Biochemist: The target is a glycosyltransferase family 2 protein from Klebsiella, possibly one domain of it, and the binder is a 92-residue minibinder.

Target sequence: MKVGVVLITYNPNIDLVSRFVNHIDKYVDHIIVVDNSKINYDLENLLSGKKNTIILNRSNRGIAEAQNQGIKYAIEIGMDNVFIFDQDTKINDAFVSKMIHAFNSMNFKERIACVGPNYEDMNNNTIDAIEKDFIIASGSLYNLSIFDKVGYFKSDWFIDLIDVEWCHRAKKHGYKSYQIQNIKMEHNIDDNDYPRLFGKQVRIGSPVRQYYLIRNWILSLKCNSFSLKFKIKTMYYLCHKPIIFLLCSPRKTRFKYIIRGFKDGLCNITGEFKERE

Starting binder sequence: MTAEEAQFILETFQAFADAVYERYGAQADDPDIQDLFDLLEAIEDMLYDIYYFFSDDYVYDADGYFDDEYQNAAAQRNNERRRRYQQRREQQ

Predicted complex (target, then binder):
């Protein structure tokens, strides 16, 4: 089995990326770095190698397009599976080898869409893998043999819900996604001060991130990939999450992005956010 | 609302869902019954979302579907319900 890596970068700290690539190099057959930075970095000079490929987009094409570029190249060079990582991914020394071993130990590997680590604190010591409706892309190992049947990530969605939609689509084609219970990935807890609502700390992203969330939630309601269960939960989020967003600073900026998210989602406008006129 | 109040509501719904699975589990092949079970799971997911918001142990993630604990807990309970139903079908 040949295992590749797709590493997505955007304005990276080059030293950190170099250390990550050097750390995982000995566990995998090829590393594909897809960079969405607008500025011309020396990534090619610093990371070039027989096992490394660097794709420079010189613009932010969104996470989905960058991931698709890496996946397509991994298929072209004969990889069987690929990990997806971003520049902020933190893994221990055994993570990659454990994930590969877990995948190889599963029955009906040809029917597996992807496997991912356990981000949760709950343990299920009686089951090594649990089927999930979706798996978060970061740290996950994807079966490349099914992409010709399932298709690639929806690059026009740009960012957010892309991995979720792909897993649901794969399931409709008969390919299942699994969380590996005994392989934990460290929780990425920001050191930022979270705002408080009703005494509770709330992790909340940037206003522009909320544009993409709302737009893509609306697009998902129109998308045949998703189950009734997912669509009901998405409608629940659309009813109350914008209110939560508006209670957090900067409120005027969040309002602008929330309204644009609803408008663009209802009008089927996709791609990167663009200022009006 | 308190975490205890949210937990009470969740547990009360879980008891209701258990009763519905008990009554209609034998008809799980019917598409309308499958939709009913999907609706029950979606409602349970929403009640877990509320419970985790009021739980002291977690920072609430406002930005979407990142909280795998919601899906894991509800899915496990529904898998347990379906497993019990399958055992009864095999005994008939």
């Amino acid at each position: 089995m040949k295992v590749g890596v797709v590493l997505i970068t955007y304005n990276p700290n080059i030293d950190l990326v170099s250390r990550f690539v050097n750390h995982i190099d000995k566990y995998v057959d090829h590393i594909i770095v897809v960079d969405n930075s607008k500025i011309n970095y020396d990534l090619e000079n610093l990371l070039s190698g027989k096992k490394n490929t660097i794709i420079l987009n010189r613009s932010n094409r969104g996470i989905a397009e960058a991931q698709n570029q890496g996946i397509k190249y991994a298929i072209e060079i004969g990889m069987d599976n690929v990990f997806i990582f971003d520049q902020d991914t933190k893994i221990n020394d055994a993570f990659v080898s454990k994930m590969i071993h877990a995948f190889n130990s599963m029955n009906f590997k040809e029917r597996i869409a992807c496997v991912g680590p356990n981000y949760e604190d709950m343990n299920n010591n009686t089951i090594d893998a649990i089927e999930k409706d979706f798996i978060i892309a970061s740290g996950s190992l994807y079966n490349l043999s099914i992409f010709d049947k399932v298709g690639y990530f929806k690059s026009d969605w740009f960012i957010d819900l892309i991995d979720v939609e792909w897993c649901h689509r794969a399931k409709k084609h008969g390919y299942k996604s699994y969380q590996i219970q005994n392989i934990k990935m460290e929780h990425n807890i920001d050191d930022n001060d979270y705002p408080r609502l009703f005494g509770k700390q709330v992790r909340i992203g940037s206003p522009v991130r909320q544009y993409y969330l709302i737009r893509n939630w609306i697009l998902s309601l129109k998308c045949n990939s998703f189950s009734l269960k997912f669509k009901i939960k998405t409608m629940y989020y659309l009813c109350h999450k914008p209110i939560i967003f508006l209670l957090c600073s900067p409120r005027k900026t969040r309002f602008k992005y929330i309204i644009r998210g609803f408008k663009d989602g209802l009008c089927n406008i996709t791609g990167e956010f663009k200022e009006r006129e | 609302m308190t975490a205890e109040e949210a937990q009470f509501i969740l547990e009360t719904f879980q008891a209701f869902a258990d009763a519905v699975y008990e009554r209609y589990g034998a008809q799980a092949d019917d598409p309308d019954i499958q939709d009913l079970f999907d609706l029950l799971e979606a409602i349970e997911d929403m009640l877990y979302d509320i419970y985790y918001f009021f739980s002291d142990d977690y920072v609430y993630d406002a930005d979407g579907y990142f909280d795998d604990e919601y899906q894991n807990a509800a899915a496990q309970r529904n898998n347990e319900r379906r497993r019990r139903y399958q055992q009864r079908r095999e005994q008939q």

Every verdict on binding here is a computer's estimate from the predicted interface, and the structures are modelled too; none of it is measured. The first trial makes three mutations to the binder: Asp35 to Asn and Met46 to His on helix 2, and Gln71 to Met in a loop. What happens?

Structural biologist: Computed binding goes down sharply, and the start remains the incumbent. In the starting model, Asp35 lies against the target's Leu228, Met46 against its Ile232 and Tyr236, and Gln71 against its Phe134. The triple mutant has no trustworthy placement on the target, so there are no new contacts to read. Polar His46 may suit the greasy Ile232 less well than Met did, but the three mutations can't be separated.

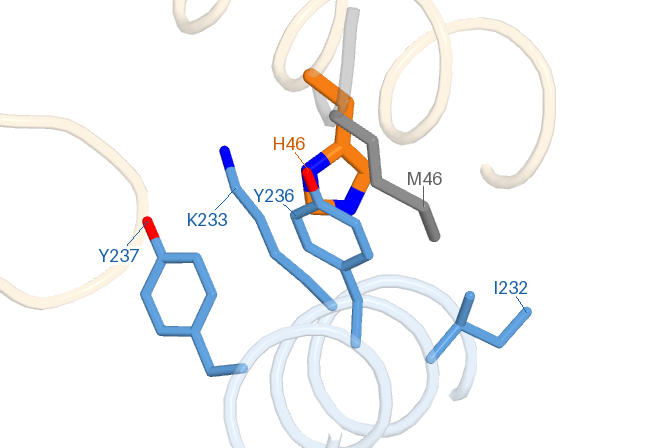
Close-up of Met46 to His, with the old side chain gray, the new one orange and the target's Ile232, Lys233, Tyr236 and Tyr237 blue. Here and below, any dashes link polar atoms that lie close in one sampled model; some don't hold up in repeat predictions, and the text doesn't count them.

Biochemist: The second trial also starts from the original binder. It pairs Met46 to Ile on helix 2 with Asp68 to Tyr on helix 3.

Structural biologist: Computed binding goes up, so both mutations are carried forward in a new incumbent. Asp68 had sat close to the target's Glu120, acid facing acid. Tyr68 instead packs among the target's Phe134, Leu161, Phe230 and Tyr237, and hydrogen-bonds to its Trp217. Ile46 keeps Tyr236 but loses Ile232. The binder also shifts on the target, which blurs the accounting. Trading a repelled charge for an aromatic ring in an aromatic pocket probably helps, though no variant tests it alone.

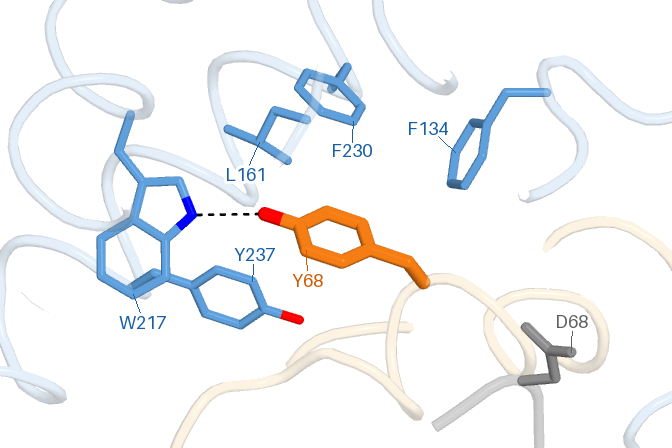
Close-up of Asp68 to Tyr, the old binder laid onto the new pose, with the target's Phe134, Leu161, Trp217, Phe230 and Tyr237.

Biochemist: On that incumbent, trial three changes three binder acids: Asp45 to Pro on helix 2, Asp63 to Ala in the loop, and Asp67 to Asn on helix 3.

Structural biologist: Computed binding goes down, and the incumbent stays. Asp45 had a salt bridge with the target's Lys233; Pro45 touches nothing steadily. Asp63's side chain had hydrogen-bonded to Gln210 and to the backbone of Gly205. Ala63 keeps only its packing on Ile204, plus a backbone pairing with Arg203. Asn67 loses the hydrogen bond Asp67 made to Tyr237. Losing acids beside a basic, polar surface is a likely cause, but the shares are unknown.

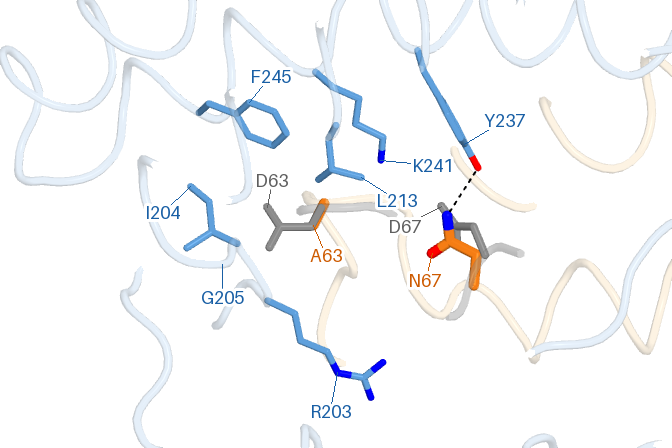
Close-up of Asp63 to Ala and Asp67 to Asn, with the target's Arg203, Ile204, Gly205, Leu213, Tyr237, Lys241 and Phe245.

Biochemist: Trial four enlarges two binder side chains: Asp38 to Tyr on helix 2 and Val59 to Leu in the loop.

Structural biologist: Down again for computed binding, so neither mutation is kept. Leu59 holds all of Val59's contacts, with the target's Tyr194, Gln201, Val202 and Arg203, and adds Ile189. Tyr38, however, only grazes Lys229, where Asp38 had packed. The salt bridge from the binder's Asp45 to Lys233 also disappears. Removing a negative charge near these lysines may be the cost, though the pairing leaves that unproven.

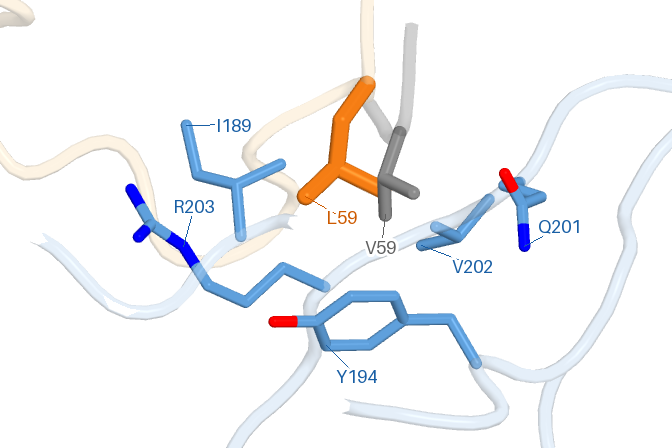
Close-up of Val59 to Leu, with the target's Ile189, Tyr194, Gln201, Val202 and Arg203.

Biochemist: Trial five combines Glu41 to His on helix 2 with two loop mutations, Val59 to Glu and Gln71 to Met.

Structural biologist: This one loses computed binding as well, and the incumbent holds. His41 still packs on the target's Lys229 but gives up Glu41's salt bridge with it. Glu59 gains a salt bridge with Arg203 while losing Val59's packing on Tyr194, Gln201 and Val202. Met71 makes no steady contact, and Gln71 had made little. The pose moves too, so the cause is shared at best; one new charge pair evidently doesn't make up for the rest.

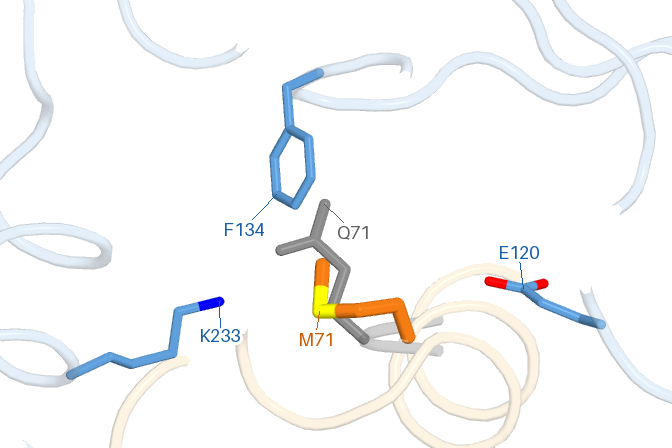
Close-up of Gln71 to Met, with the target's Glu120, Phe134 and Lys233.

Biochemist: Trial six brings Ala42 to Ser on helix 2, Phe66 to Leu on helix 3, and Asn72 to Arg on helix 4.

Structural biologist: Computed binding drops, and all three are set aside. Ser42 keeps the target's Ile232 but loses Lys229. Phe66 had packed on His187, Ile189 and Arg203; in a shifted pose, Leu66 meets Phe134 and Val164 instead. Arg72 finds a salt bridge with Asp121, a sensible match of charges. That gain isn't enough to rescue the combination, and the contacts don't say which mutation hurts.

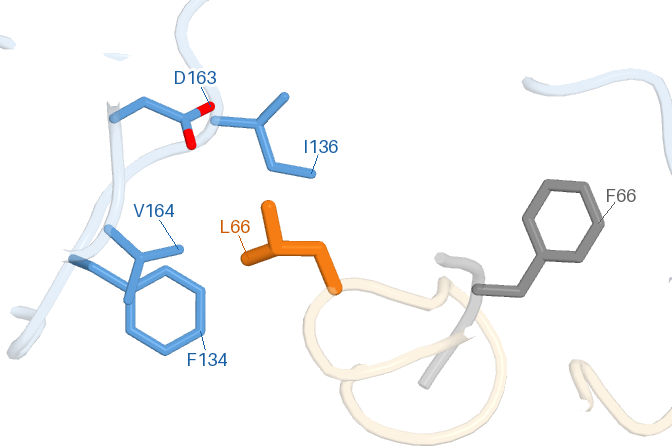
Close-up of Phe66 to Leu, the old binder laid onto the new pose, with the target's Phe134, Ile136, Asp163 and Val164.

Biochemist: In trial seven, Glu69 on helix 3 becomes Asn and Gln71 in the loop becomes Tyr.

Structural biologist: Computed binding is essentially unchanged, so the incumbent stays. Glu69 had packed on the target's Tyr119, Ile136 and His187, with a hydrogen bond to His187; Asn69 packs only on Phe134. Tyr71 swaps a faint touch on Phe134 for an equally faint one on Glu120. The binder's Tyr68 also loses Leu161 and its hydrogen bond to Trp217. On contacts alone one would expect a loss, and the model doesn't show why there is none.

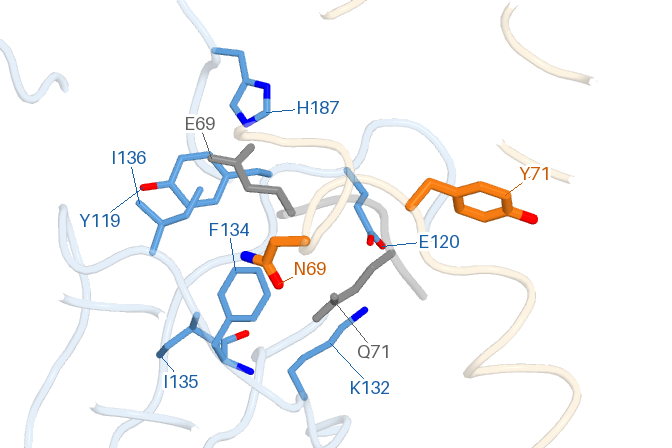
Close-up of Glu69 to Asn and Gln71 to Tyr, with the target's Tyr119, Glu120, Lys132, Phe134, Ile135, Ile136 and His187.

Biochemist: Trial eight introduces two tyrosines, Asp63 to Tyr in the loop and Phe66 to Tyr on helix 3.

Structural biologist: Computed binding goes down, and the incumbent is untouched. Tyr63 still hydrogen-bonds to the backbone of the target's Gly205 and packs on Ile204, but it loses Leu213 and the hydrogen bond to Gln210. Tyr66 keeps His187 and drops Ile189 and Arg203. The bulkier, uncharged Tyr63 seems a poorer match than a compact acid, although Tyr66 may contribute.

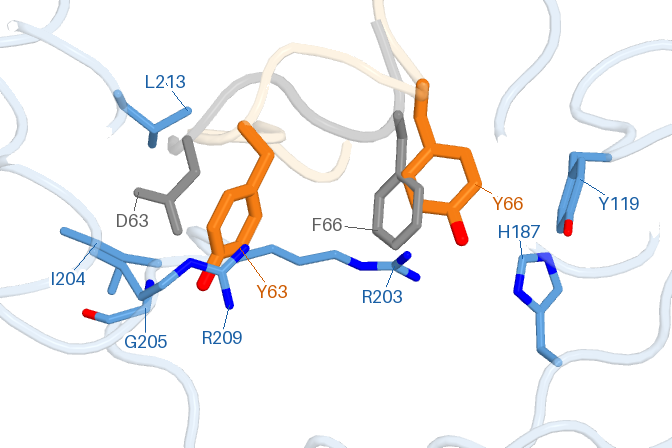
Close-up of Asp63 to Tyr and Phe66 to Tyr, with the target's Tyr119, His187, Arg203, Ile204, Gly205, Arg209 and Leu213.

Biochemist: Trial nine returns to the two positions altered in trial two: Ile46 to Arg and Tyr68 to Pro.

Structural biologist: There is a steep fall in computed binding, and the incumbent remains. The model no longer places the binder reliably, so the new contacts can't be read. What is at stake is Ile46's packing on the target's Tyr236 and Tyr68's place among Phe134, Leu161, Phe230 and Tyr237. Proline tends to disrupt a helix and offers no aromatic ring, while Arg46 puts a positive charge near the target's lysines. Either could be responsible.

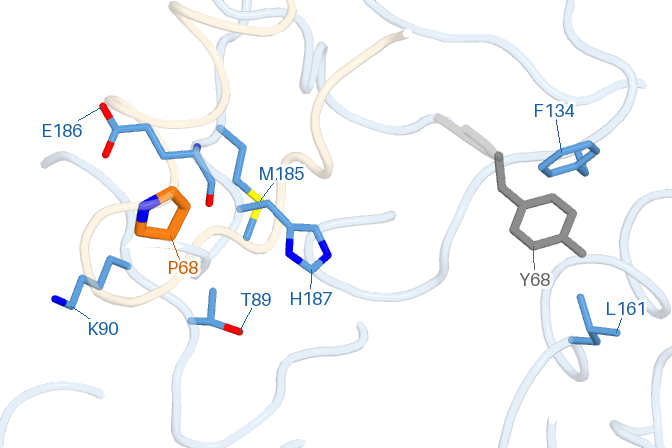
Close-up of Tyr68 to Pro, the variant laid onto the earlier design's pose, with the target's Thr89, Lys90, Phe134, Leu161, Met185, Glu186 and His187.

Biochemist: Trial ten puts in two more aromatics, Asp38 to Trp on helix 2 and Gln71 to Tyr in the loop.

Structural biologist: Computed binding goes down, and neither mutation is adopted. Trp38 loses Asp38's packing on the target's Lys229 and finds no steady partner; Tyr71 finds none either. The binder's Tyr65 also lets go of Asp160 and Arg209. Since Tyr71 came without a loss in trial seven, Trp38 is the likelier culprit, but that is only an inference across different combinations.

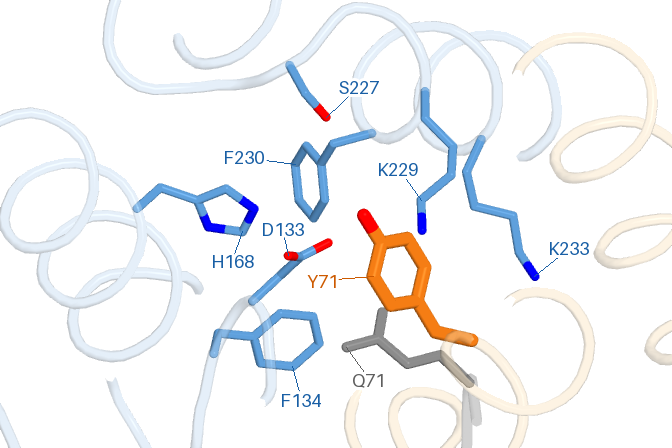
Close-up of Gln71 to Tyr, with the target's Asp133, Phe134, His168, Ser227, Lys229, Phe230 and Lys233.

Biochemist: Trial eleven stays on helix 2, with Asp38 to Phe and Ala42 to Ser.

Structural biologist: Computed binding is lower, so the incumbent carries on. Phe38 just brushes the target's Lys229, and Ser42 keeps Ile232 without Lys229. The binder's Asp45 switches its salt bridge from Lys233 to Lys229. An uncharged ring at 38 gives the lysine no opposite charge, a plausible weakness, but Ser42 is present too.

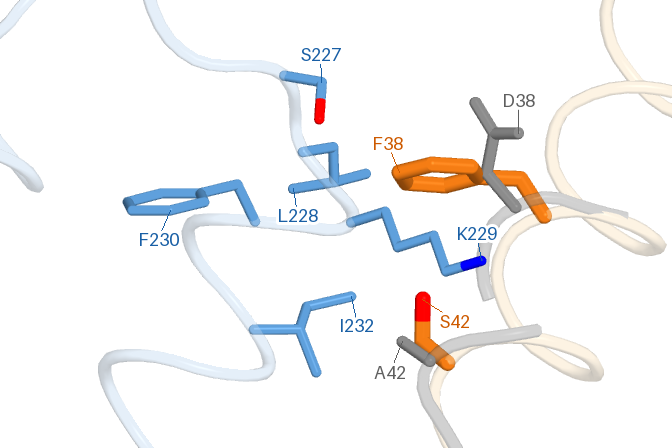
Close-up of Asp38 to Phe and Ala42 to Ser, with the target's Ser227, Leu228, Lys229, Phe230 and Ile232.

Biochemist: Trial twelve restores Met at position 46, as Ile46 to Met, and changes Asn72 on helix 4 to Ser.

Structural biologist: Computed binding barely moves, and the incumbent stays. Met46 packs on the target's Tyr236 just as Ile46 did, which fits one nonpolar side chain standing in for another. Ser72 loses a contact with Glu120 that was already weak. Elsewhere, the binder's Asp49 gains a salt bridge with Lys241, while Tyr68 gives up Phe134.

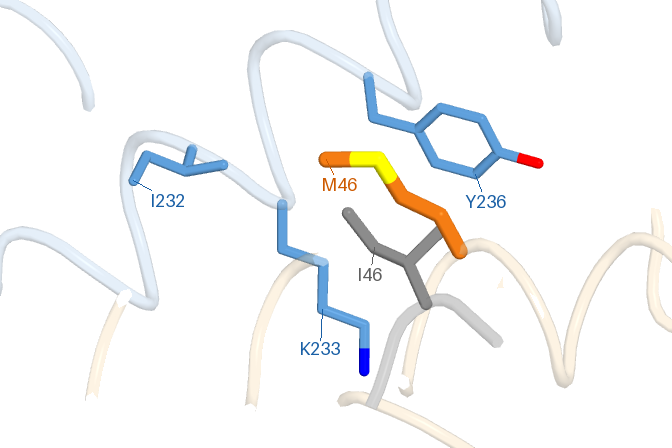
Close-up of Ile46 to Met, with the target's Ile232, Lys233 and Tyr236.

Biochemist: Trial thirteen uses Ile46 to Met again, now with Ala42 to Leu on helix 2 and Phe66 to His on helix 3.

Structural biologist: No real change in computed binding, so nothing is carried forward. Leu42 packs on the target's Ile232 and Lys233 rather than Ile232 and Lys229, and Met46 again holds Tyr236. His66 loses all of Phe66's steady contacts. The binder's Asp38 gains a salt bridge with Lys229, which may offset some of that.

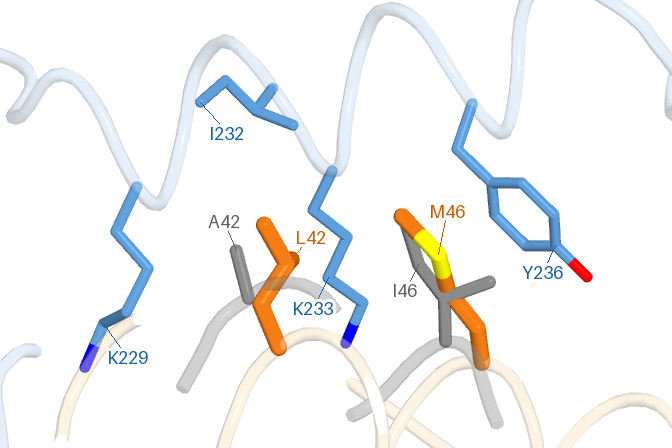
Close-up of Ala42 to Leu and Ile46 to Met, with the target's Lys229, Ile232, Lys233 and Tyr236.

Biochemist: Trial fourteen takes Ile50 to Phe and Tyr52 to Gln on helix 2, plus Phe66 to Glu on helix 3.

Structural biologist: Computed binding goes down, leaving the incumbent in place. Ile50 and Tyr52 had only slight contact with the target's Tyr236 and Lys200, and their replacements have none. Glu66 loses His187, Ile189 and Arg203. Yet His66 lost those same contacts without a penalty in trial thirteen, so they don't explain this result by themselves.

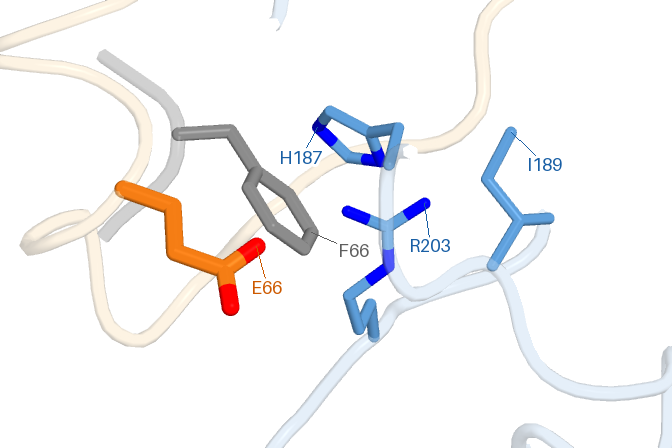
Close-up of Phe66 to Glu, with the target's His187, Ile189 and Arg203.

Biochemist: Trial fifteen has Asp38 to Glu on helix 2, with Gln76 to Arg and Asn78 to Gln on helix 4.

Structural biologist: Computed binding goes up by a large margin, and all three mutations join a new incumbent. Glu38 packs on the target's Leu228 and Lys229, and its side chain hydrogen-bonds to their backbone. Arg76 packs on Ile130 and hydrogen-bonds to Gln181, while Gln78 hydrogen-bonds to Lys229; neither position had a steady contact before. A longer acid that keeps its charge probably reaches more of the target, but the three gains arrive together.

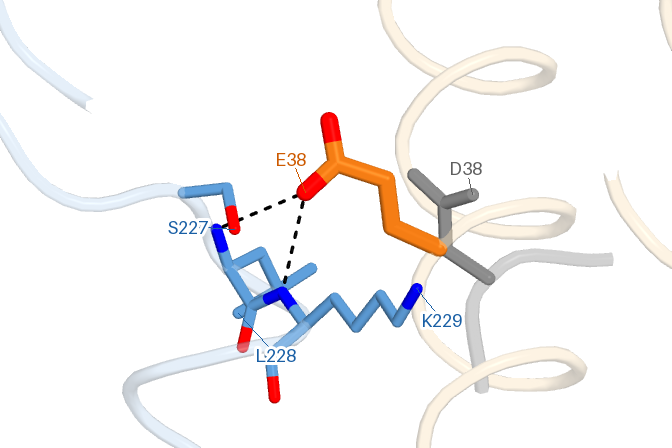
Close-up of Asp38 to Glu, with the target's Ser227, Leu228 and Lys229.

Biochemist: Which design is the overall best, then?

Structural biologist: The trial-fifteen design, with computed binding far above the start. It carries Asp38 to Glu, Met46 to Ile, Asp68 to Tyr, Gln76 to Arg and Asn78 to Gln.

Final binder sequence: MTAEEAQFILETFQAFADAVYERYGAQADDPDIQDLFELLEAIEDILYDIYYFFSDDYVYDADGYFDYEYQNAAARRQNERRRRYQQRREQQ

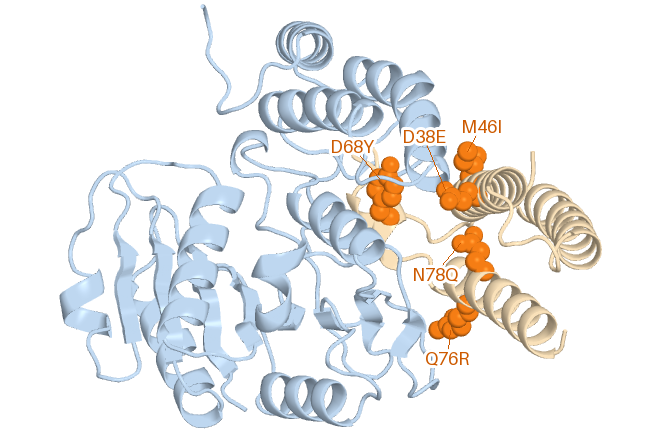
The whole final complex, target pale blue and binder pale orange, with the side chains that differ from the start as orange spheres.

Biochemist: So what does this target want from a binder?

Structural biologist: The predictions favor acids on helix 2 facing the target's Lys229 and Lys233: Glu38, Glu41, Asp45 and Asp49. At 38, Tyr, Trp and Phe all appear in weaker combinations, while Glu appears in the strongest. Position 46 favors a nonpolar side chain against Tyr236. Ile and Met look interchangeable, whereas His and Arg both occur in combinations that lose the pose.

In the loop, Val59 to Asp63 line the target's strand-like stretch from Gln201 to Gly205, largely through backbone hydrogen bonds. A compact acid at 63 is favored over Ala or Tyr, though neither was tried alone. On helix 3, an aromatic at 68 suits the pocket around Phe134, Phe230 and Tyr237. On helix 4, polar side chains at 72, 76 and 78 can reach Glu120, Gln181 and Lys229, although Ser72 costs little in its one trial.

The predictions advise against proline at 45 or 68, and against giving up acids near the lysines. Position 66 is less clear: His comes without a loss, while Leu, Tyr and Glu each sit in weaker combinations. Most mutations were tried together, so these are leanings to test one at a time.